# A minibinder against the strand and helix face of an Lrp/AsnC regulator

A phenylalanine stands on a strand of the target, an Lrp/AsnC family transcriptional regulator from Pseudomonadota, where both helices of a 65-residue minibinder reach its ring.

Target sequence: MEAAEQVPELSAQDKKILKALQEDGRLSNADLAKKVGLSPSACWNHTRRLFDSGVIKGVHALVDPKAVQRETAVLVGIVLDRSTQDSFADFAKAARALPQVLECFLVAGEVDYFLKIRVRDLNAFNRFHSEKILALPGVRQVRTFFVLDEIKTDGLLAF

Starting binder: SNMTKAERYKLMLAQIRDMIENLRKRIKEAKGDKDRLELLKDSKKNIEELYQFIYQLLMEELASQ

A model of the two together, with the target as the first chain:
Amino acid sequence: MEAAEQVPELSAQDKKILKALQEDGRLSNADLAKKVGLSPSACWNHTRRLFDSGVIKGVHALVDPKAVQRETAVLVGIVLDRSTQDSFADFAKAARALPQVLECFLVAGEVDYFLKIRVRDLNAFNRFHSEKILALPGVRQVRTFFVLDEIKTDGLLAF
Amino acid sequence: SNMTKAERYKLMLAQIRDMIENLRKRIKEAKGDKDRLELLKDSKKNIEELYQFIYQLLMEELASQ
Repeated sequence: MEAAEQVPELSAQDKKILKALQEDGRLSNADLAKKVGLSPSACWNHTRRLFDSGVIKGVHALVDPKAVQRETAVLVGIVLDRSTQDSFADFAKAARALPQVLECFLVAGEVDYFLKIRVRDLNAFNRFHSEKILALPGVRQVRTFFVLDEIKTDGLLAF
Repeated sequence: SNMTKAERYKLMLAQIRDMIENLRKRIKEAKGDKDRLELLKDSKKNIEELYQFIYQLLMEELASQ
């Protein structure tokens, strides 16, 4: 197994397995094999290799945010004070530790980071904003974008 | 919940007003801290712009009814 090595080029069968599992991560090996046109043993070997190599990063449930009182989504752009050499590392570490922050992207543009945040409602966001976001290390500006509608979420990769 | 678009925008506007008021209080508390004041004032301006945007959406929604 070459888990620490360069990721090899994906075969056509590898791609079929990936596409099928993106649509239904609970497929049994027998059903997956049937769907992609492989023997069960070949399918198992291909699939195990895709997991072991990290091409498949994991299998997780998609949870409805409304059902767990996390309906409100907010996007936040952050501009850091660039006068200190540790500010980016310190910010990233602090942002990674906040469970309300689901995604954090270092970007090239007018802001340095974008955060995707989930909370119960705007009252919860107000408290989180004032207590946590404005307290993140090195923050010079905060740009808030309230999400009014989620047109497409949980998109599958096309390939 | 089952709120209409207009009801959601009205609730959002009330909650954004609370956020603006909280920032105003924090600005008063931050006297003497130049960097903190600048961050808070800029944040308040950003949130006030969001208020105006949501208000416009509410007015458009009410006009379409």

That phenylalanine is F146. The binder's helix 1 lies mainly against the target's helical stretch from L122 to S130, while helix 2 follows the strand from R140 to F146. All structures and binding outcomes here are computed, and none comes from an experiment.

## Around F146

Trial 1 makes the replacement L50Q in helix 2, and the predicted complex is more stable than the starting one. The leucine rests on the target's T144 and F146, whereas the glutamine keeps F146, which the binder's M19 and I47 now also reach. A side chain with a polar tip may suit a strand whose backbone offers hydrogen-bonding groups. Q50 is carried forward.

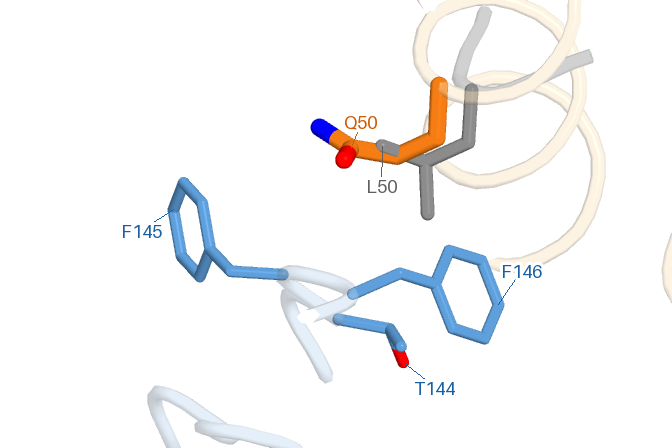
L50Q beside the target's T144, F145 and F146, with the old side chain gray, the new one orange and target residues blue. The close-ups each come from a single predicted structure, whose polar contacts are dashed; a bond that most other predictions lack is treated as absent in the text.

Trial 2 combines M19V, N46S and Q50E, which leave the predicted association about level with the best design so far. In helix 1, V19 retains only N126 of the methionine's partners F125, N126, H129 and F146. S46 gives up R143 but still hydrogen-bonds to the T144 backbone, while E50 extends along T144 and F145 and bonds to the F146 backbone. Gains and losses may cancel, and the set is dropped.

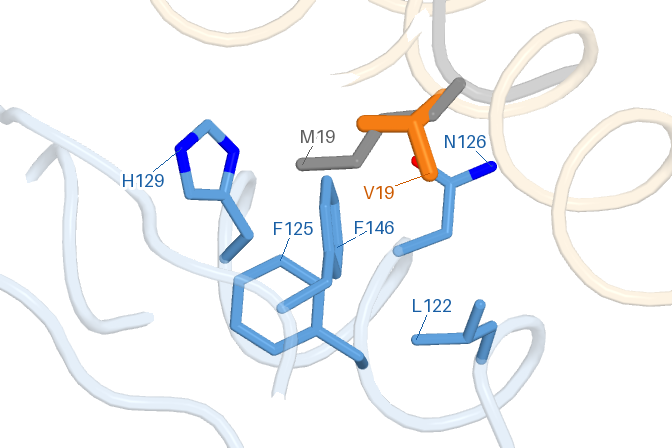
M19V with the target's L122, F125, N126, H129 and F146.

Trial 3 introduces M19I, and the modelled association is favored over the best design so far. Isoleucine loses the target's F125 and H129 but holds N126 and F146. Meanwhile, the binder's L23 reaches H129 and I47 regains T144. A compact, branched side chain perhaps lets its neighbors settle while still reaching F146, as valine does not. I19 stays.

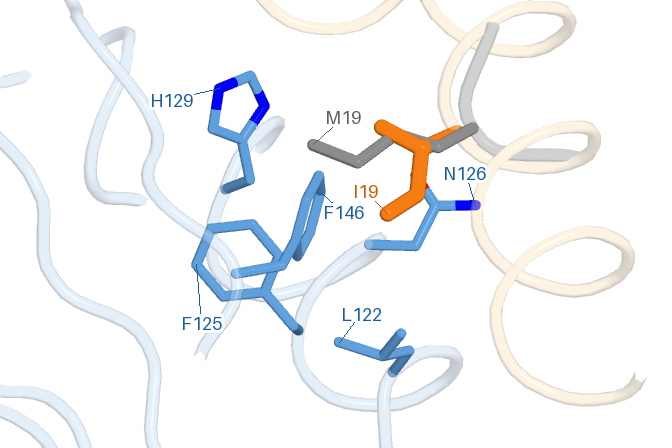
M19I amid the target's L122, F125, N126, H129 and F146.

## The polar rim and the binder's loops

Trial 4 tests K31G, and predicted binding is essentially unaffected. Neither residue has a lasting target contact from this loop between the helices, so the lysine remains.

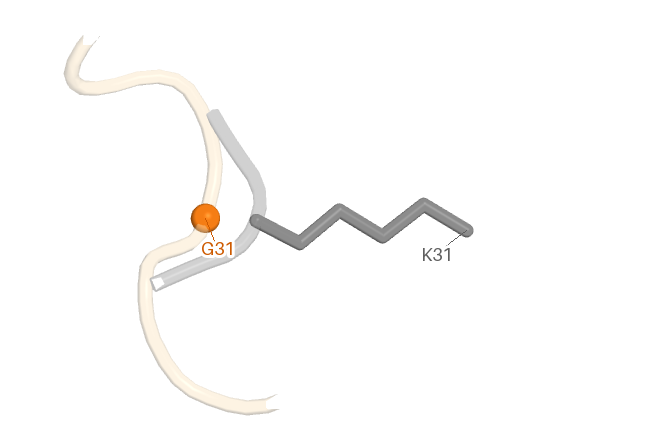
K31G, with no target residue near enough to draw.

Trial 5 brings together D18N, R26M and N46S, and the variant is predicted to bind more tightly than the best design so far. In helix 1, N18 keeps a backbone hydrogen bond to the target's N126 and adds a bond to N123, while M26 lies against S130 as the arginine does. S46 preserves the R143 contact and the bond to the T144 backbone. The binder's Q15 also gains a bond to the L122 backbone, although N22 loses one to S130. The richer polar network may help, but no replacement can be credited separately. All three are adopted.

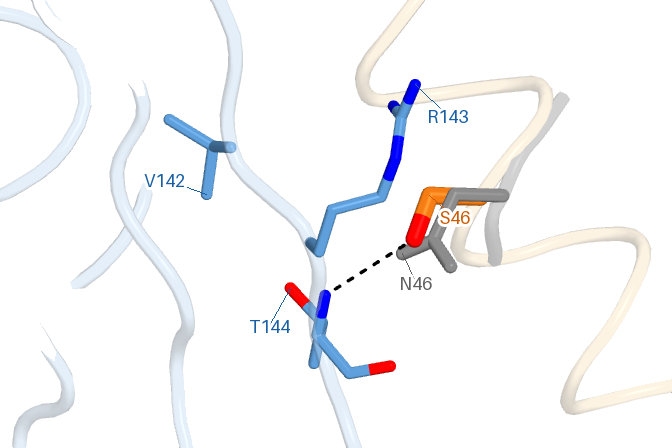
N46S beside the target's V142, R143 and T144.

Trial 6, S1A, leaves computed affinity about where it was. The binder's terminal serine only grazes the target's K66, and alanine forms no persistent contact. S1 is retained.

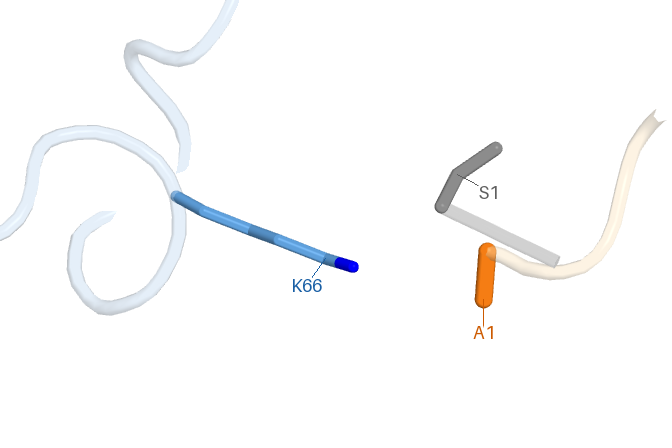
S1A near the target's K66.

## Helix 2 along the strand

Trial 7 makes L39N, and the modelled complex is less stable than the best design so far. Leucine sits against the target's L134 and Q141, whereas asparagine touches R140 instead. The binder's D42 gains a hydrogen bond to Q141 but loses its salt bridge with R143, and S46 also leaves R143. Nonpolar contact with L134 probably helps seat this end of the helix, and L39 stays.

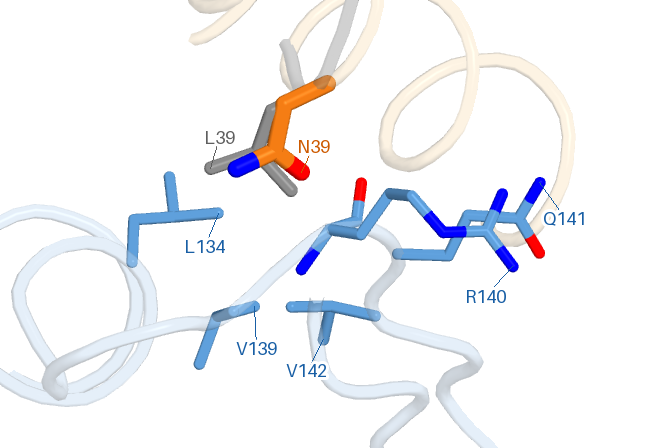
L39N among the target's L134, V139, R140, Q141 and V142.

Trial 8 combines S46L, I47V and I54S, which greatly weaken the predicted association. L46 still touches the target's R143, but its side chain cannot hydrogen-bond to the T144 backbone. V47 keeps F146 and loses T144, while S54 abandons F146 and scarcely reaches L148. The D42 salt bridge disappears too. Losing both a polar anchor and nonpolar cover plausibly explains the fall, though the shares cannot be separated. None is kept.

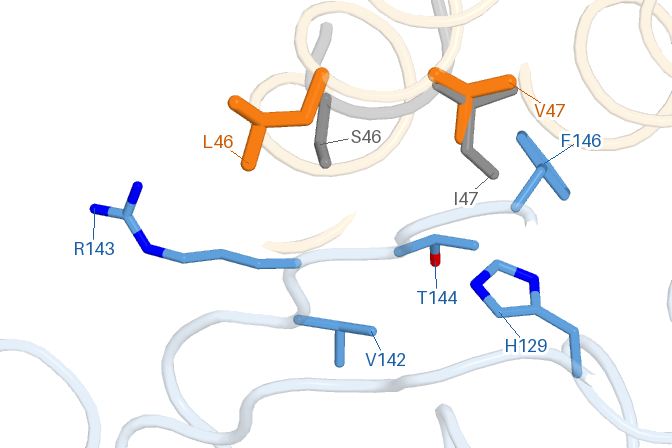
S46L and I47V with the target's H129, V142, R143, T144 and F146.

## The L122 and L134 ends of the site

Trial 9 places Q15D in helix 1, and the computed association is on par with the best design so far. Aspartate still touches the target's L122 but loses N123 and the bond to the L122 backbone. The binder's N18 also loses its bond to N123, suggesting that this polar network is dispensable. Q15 remains.

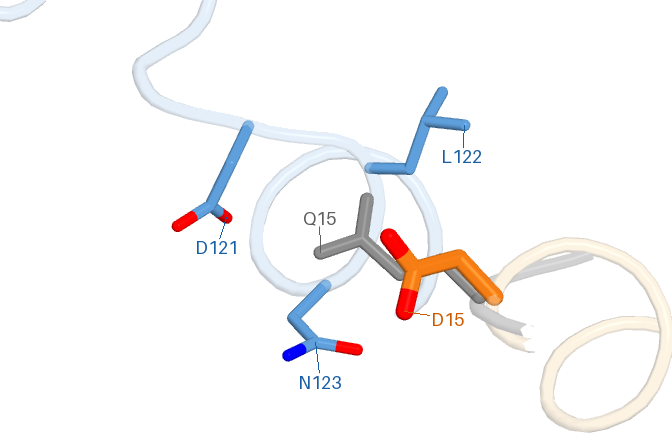
Q15D beside the target's D121, L122 and N123.

Trial 10 tries S1T, and predicted binding shows no clear change. Threonine, like serine, merely brushes the target's K66 and is not adopted.

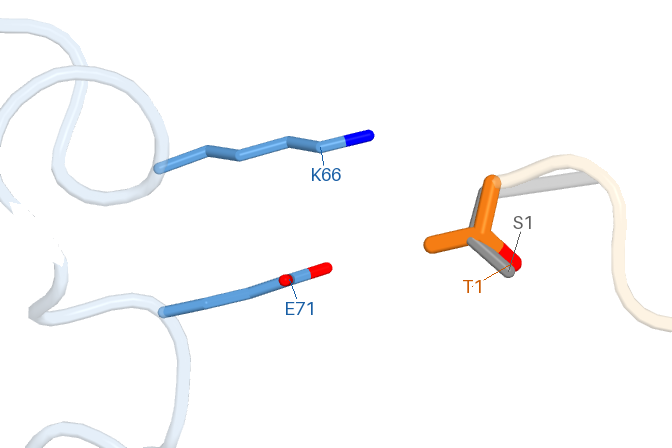
S1T near the target's K66 and E71.

Trial 11 joins S1E, Q15R and L23F, and the variant is expected to bind far less tightly than the best design so far. E1 hardly meets the target's K66. R15 keeps L122 but loses its backbone bond and N123, while F23 adds L134 to the leucine's contact with H129. The binder's N18 loses its bonds to both N123 and N126. The bulkier side chains may displace helix 1, but the contacts do not single out a cause. The set is discarded.

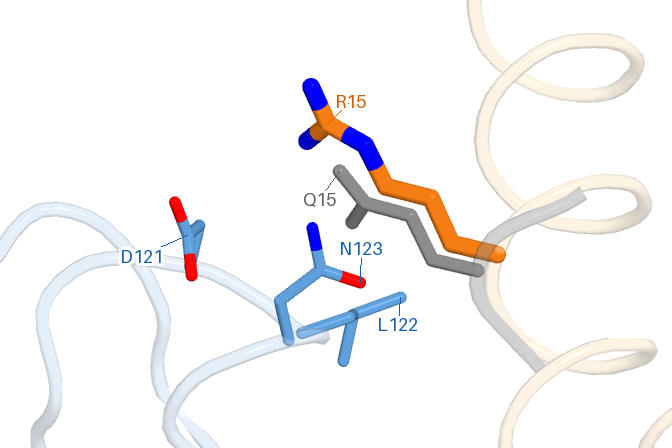
Q15R beside the target's D121, L122 and N123.

Trial 12, L39D, compromises predicted affinity. Aspartate forms a salt bridge with the target's R140 and a hydrogen bond to Q141. Like asparagine, however, it gives up L134, and the bridge between the binder's D42 and R143 breaks again. The new polar pairings apparently cannot repay these losses, so leucine is retained.

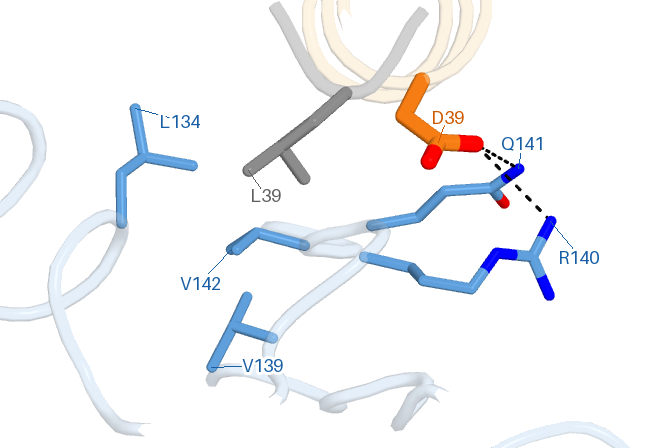
L39D among the target's L134, V139, R140, Q141 and V142.

## Between the target's helix and strand

Trial 13 carries N18H, L23V and S46H, and the predicted complex is less stable than the best design so far. H18 loses the bond to the target's N123, and V23 nearly withdraws from H129. H46 keeps the T144 backbone bond and spreads onto T144 and F145, but the binder's Q15 and I16 loosen around L122. Broader strand contact may come at the expense of helix 1, though no replacement is isolated. None is carried forward.

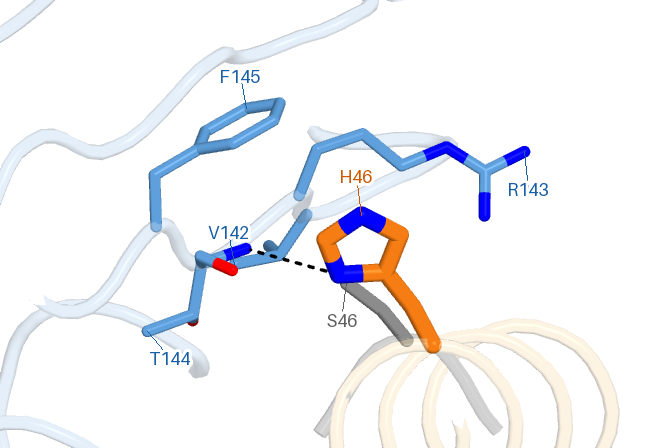
S46H along the target's V142, R143, T144 and F145.

Trial 14 makes Q15E, which does not appreciably alter the modelled association. Glutamate behaves like aspartate, staying on the target's L122 while losing the backbone bond and N123. This reinforces the inference that those contacts matter little, and Q15 stays.

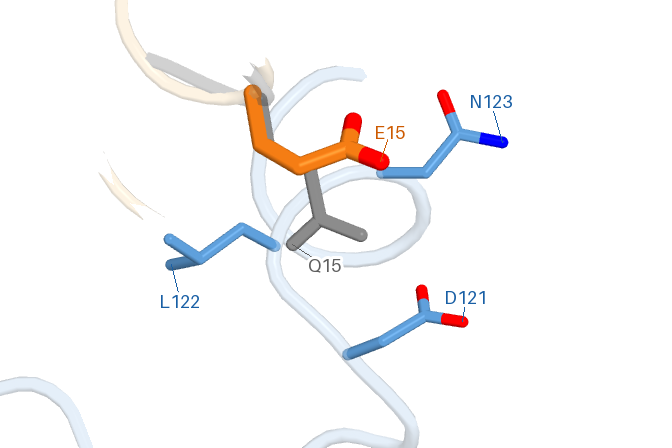
Q15E beside the target's D121, L122 and N123.

Trial 15 combines K10A, I19M and S46N, and the predicted association is disfavored relative to the best design so far. Position 10, in helix 1, has no stable target contact with either residue. M19 regains the target's F125 and H129, and N46 matches the serine's contacts, but the binder's I47 loses T144 and Q50 loses F145. The result fits the earlier preference for isoleucine over methionine, although the other replacements may contribute. The set is dropped.

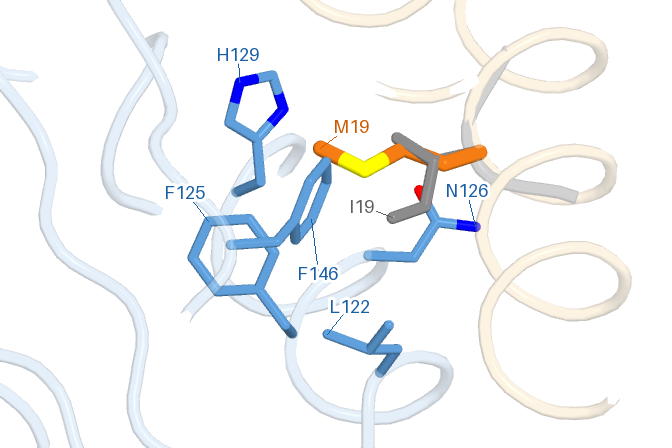
I19M amid the target's L122, F125, N126, H129 and F146.

Trial 16 tests Y9F in helix 1, and predicted binding is about unchanged. Tyrosine only skims the target's L148, and phenylalanine makes no lasting contact. Y9 remains.

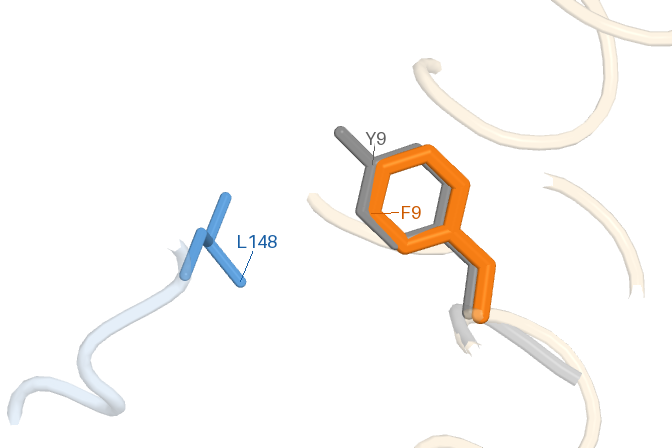
Y9F near the target's L148.

## What the site asks of a binder

The best design overall comes from trial 5 and carries D18N, M19I, R26M, N46S and L50Q. It is predicted to bind far better than the starting binder, with a confidently modelled interface.

Final binder: SNMTKAERYKLMLAQIRNIIENLRKMIKEAKGDKDRLELLKDSKKSIEEQYQFIYQLLMEELASQ

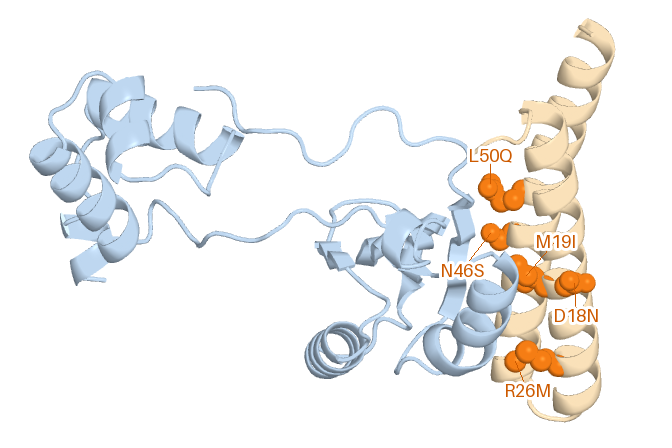
The whole final complex, with the target pale blue, the binder pale orange and side chains that differ from the start as orange spheres.

The predictions favor nonpolar cover for the target's F146, supplied by the binder's I16, I19, I47 and I54, with M12 against L122 and L148. Isoleucine is preferred to methionine at binder position 19. Along the strand, they favor polar side chains that meet the target's backbone: glutamine over leucine at 50, bonding to F146, and probably serine at 46, bonding to T144. At the far end, they favor leucine at 39 against the target's L134, with the binder's D42 paired to R143. N18 and M26 belong to a favorable combination, but their separate worth is unknown.

The predictions argue against asparagine or aspartate at binder position 39, even where a new salt bridge forms. With less certainty, because these changes come in groups, they also argue against bulky residues at 46, smaller ones at 47 and 54, and replacing L23. Position 15 tolerates acidic side chains, and the replacements tried alone at 1, 9 and 31 make little difference.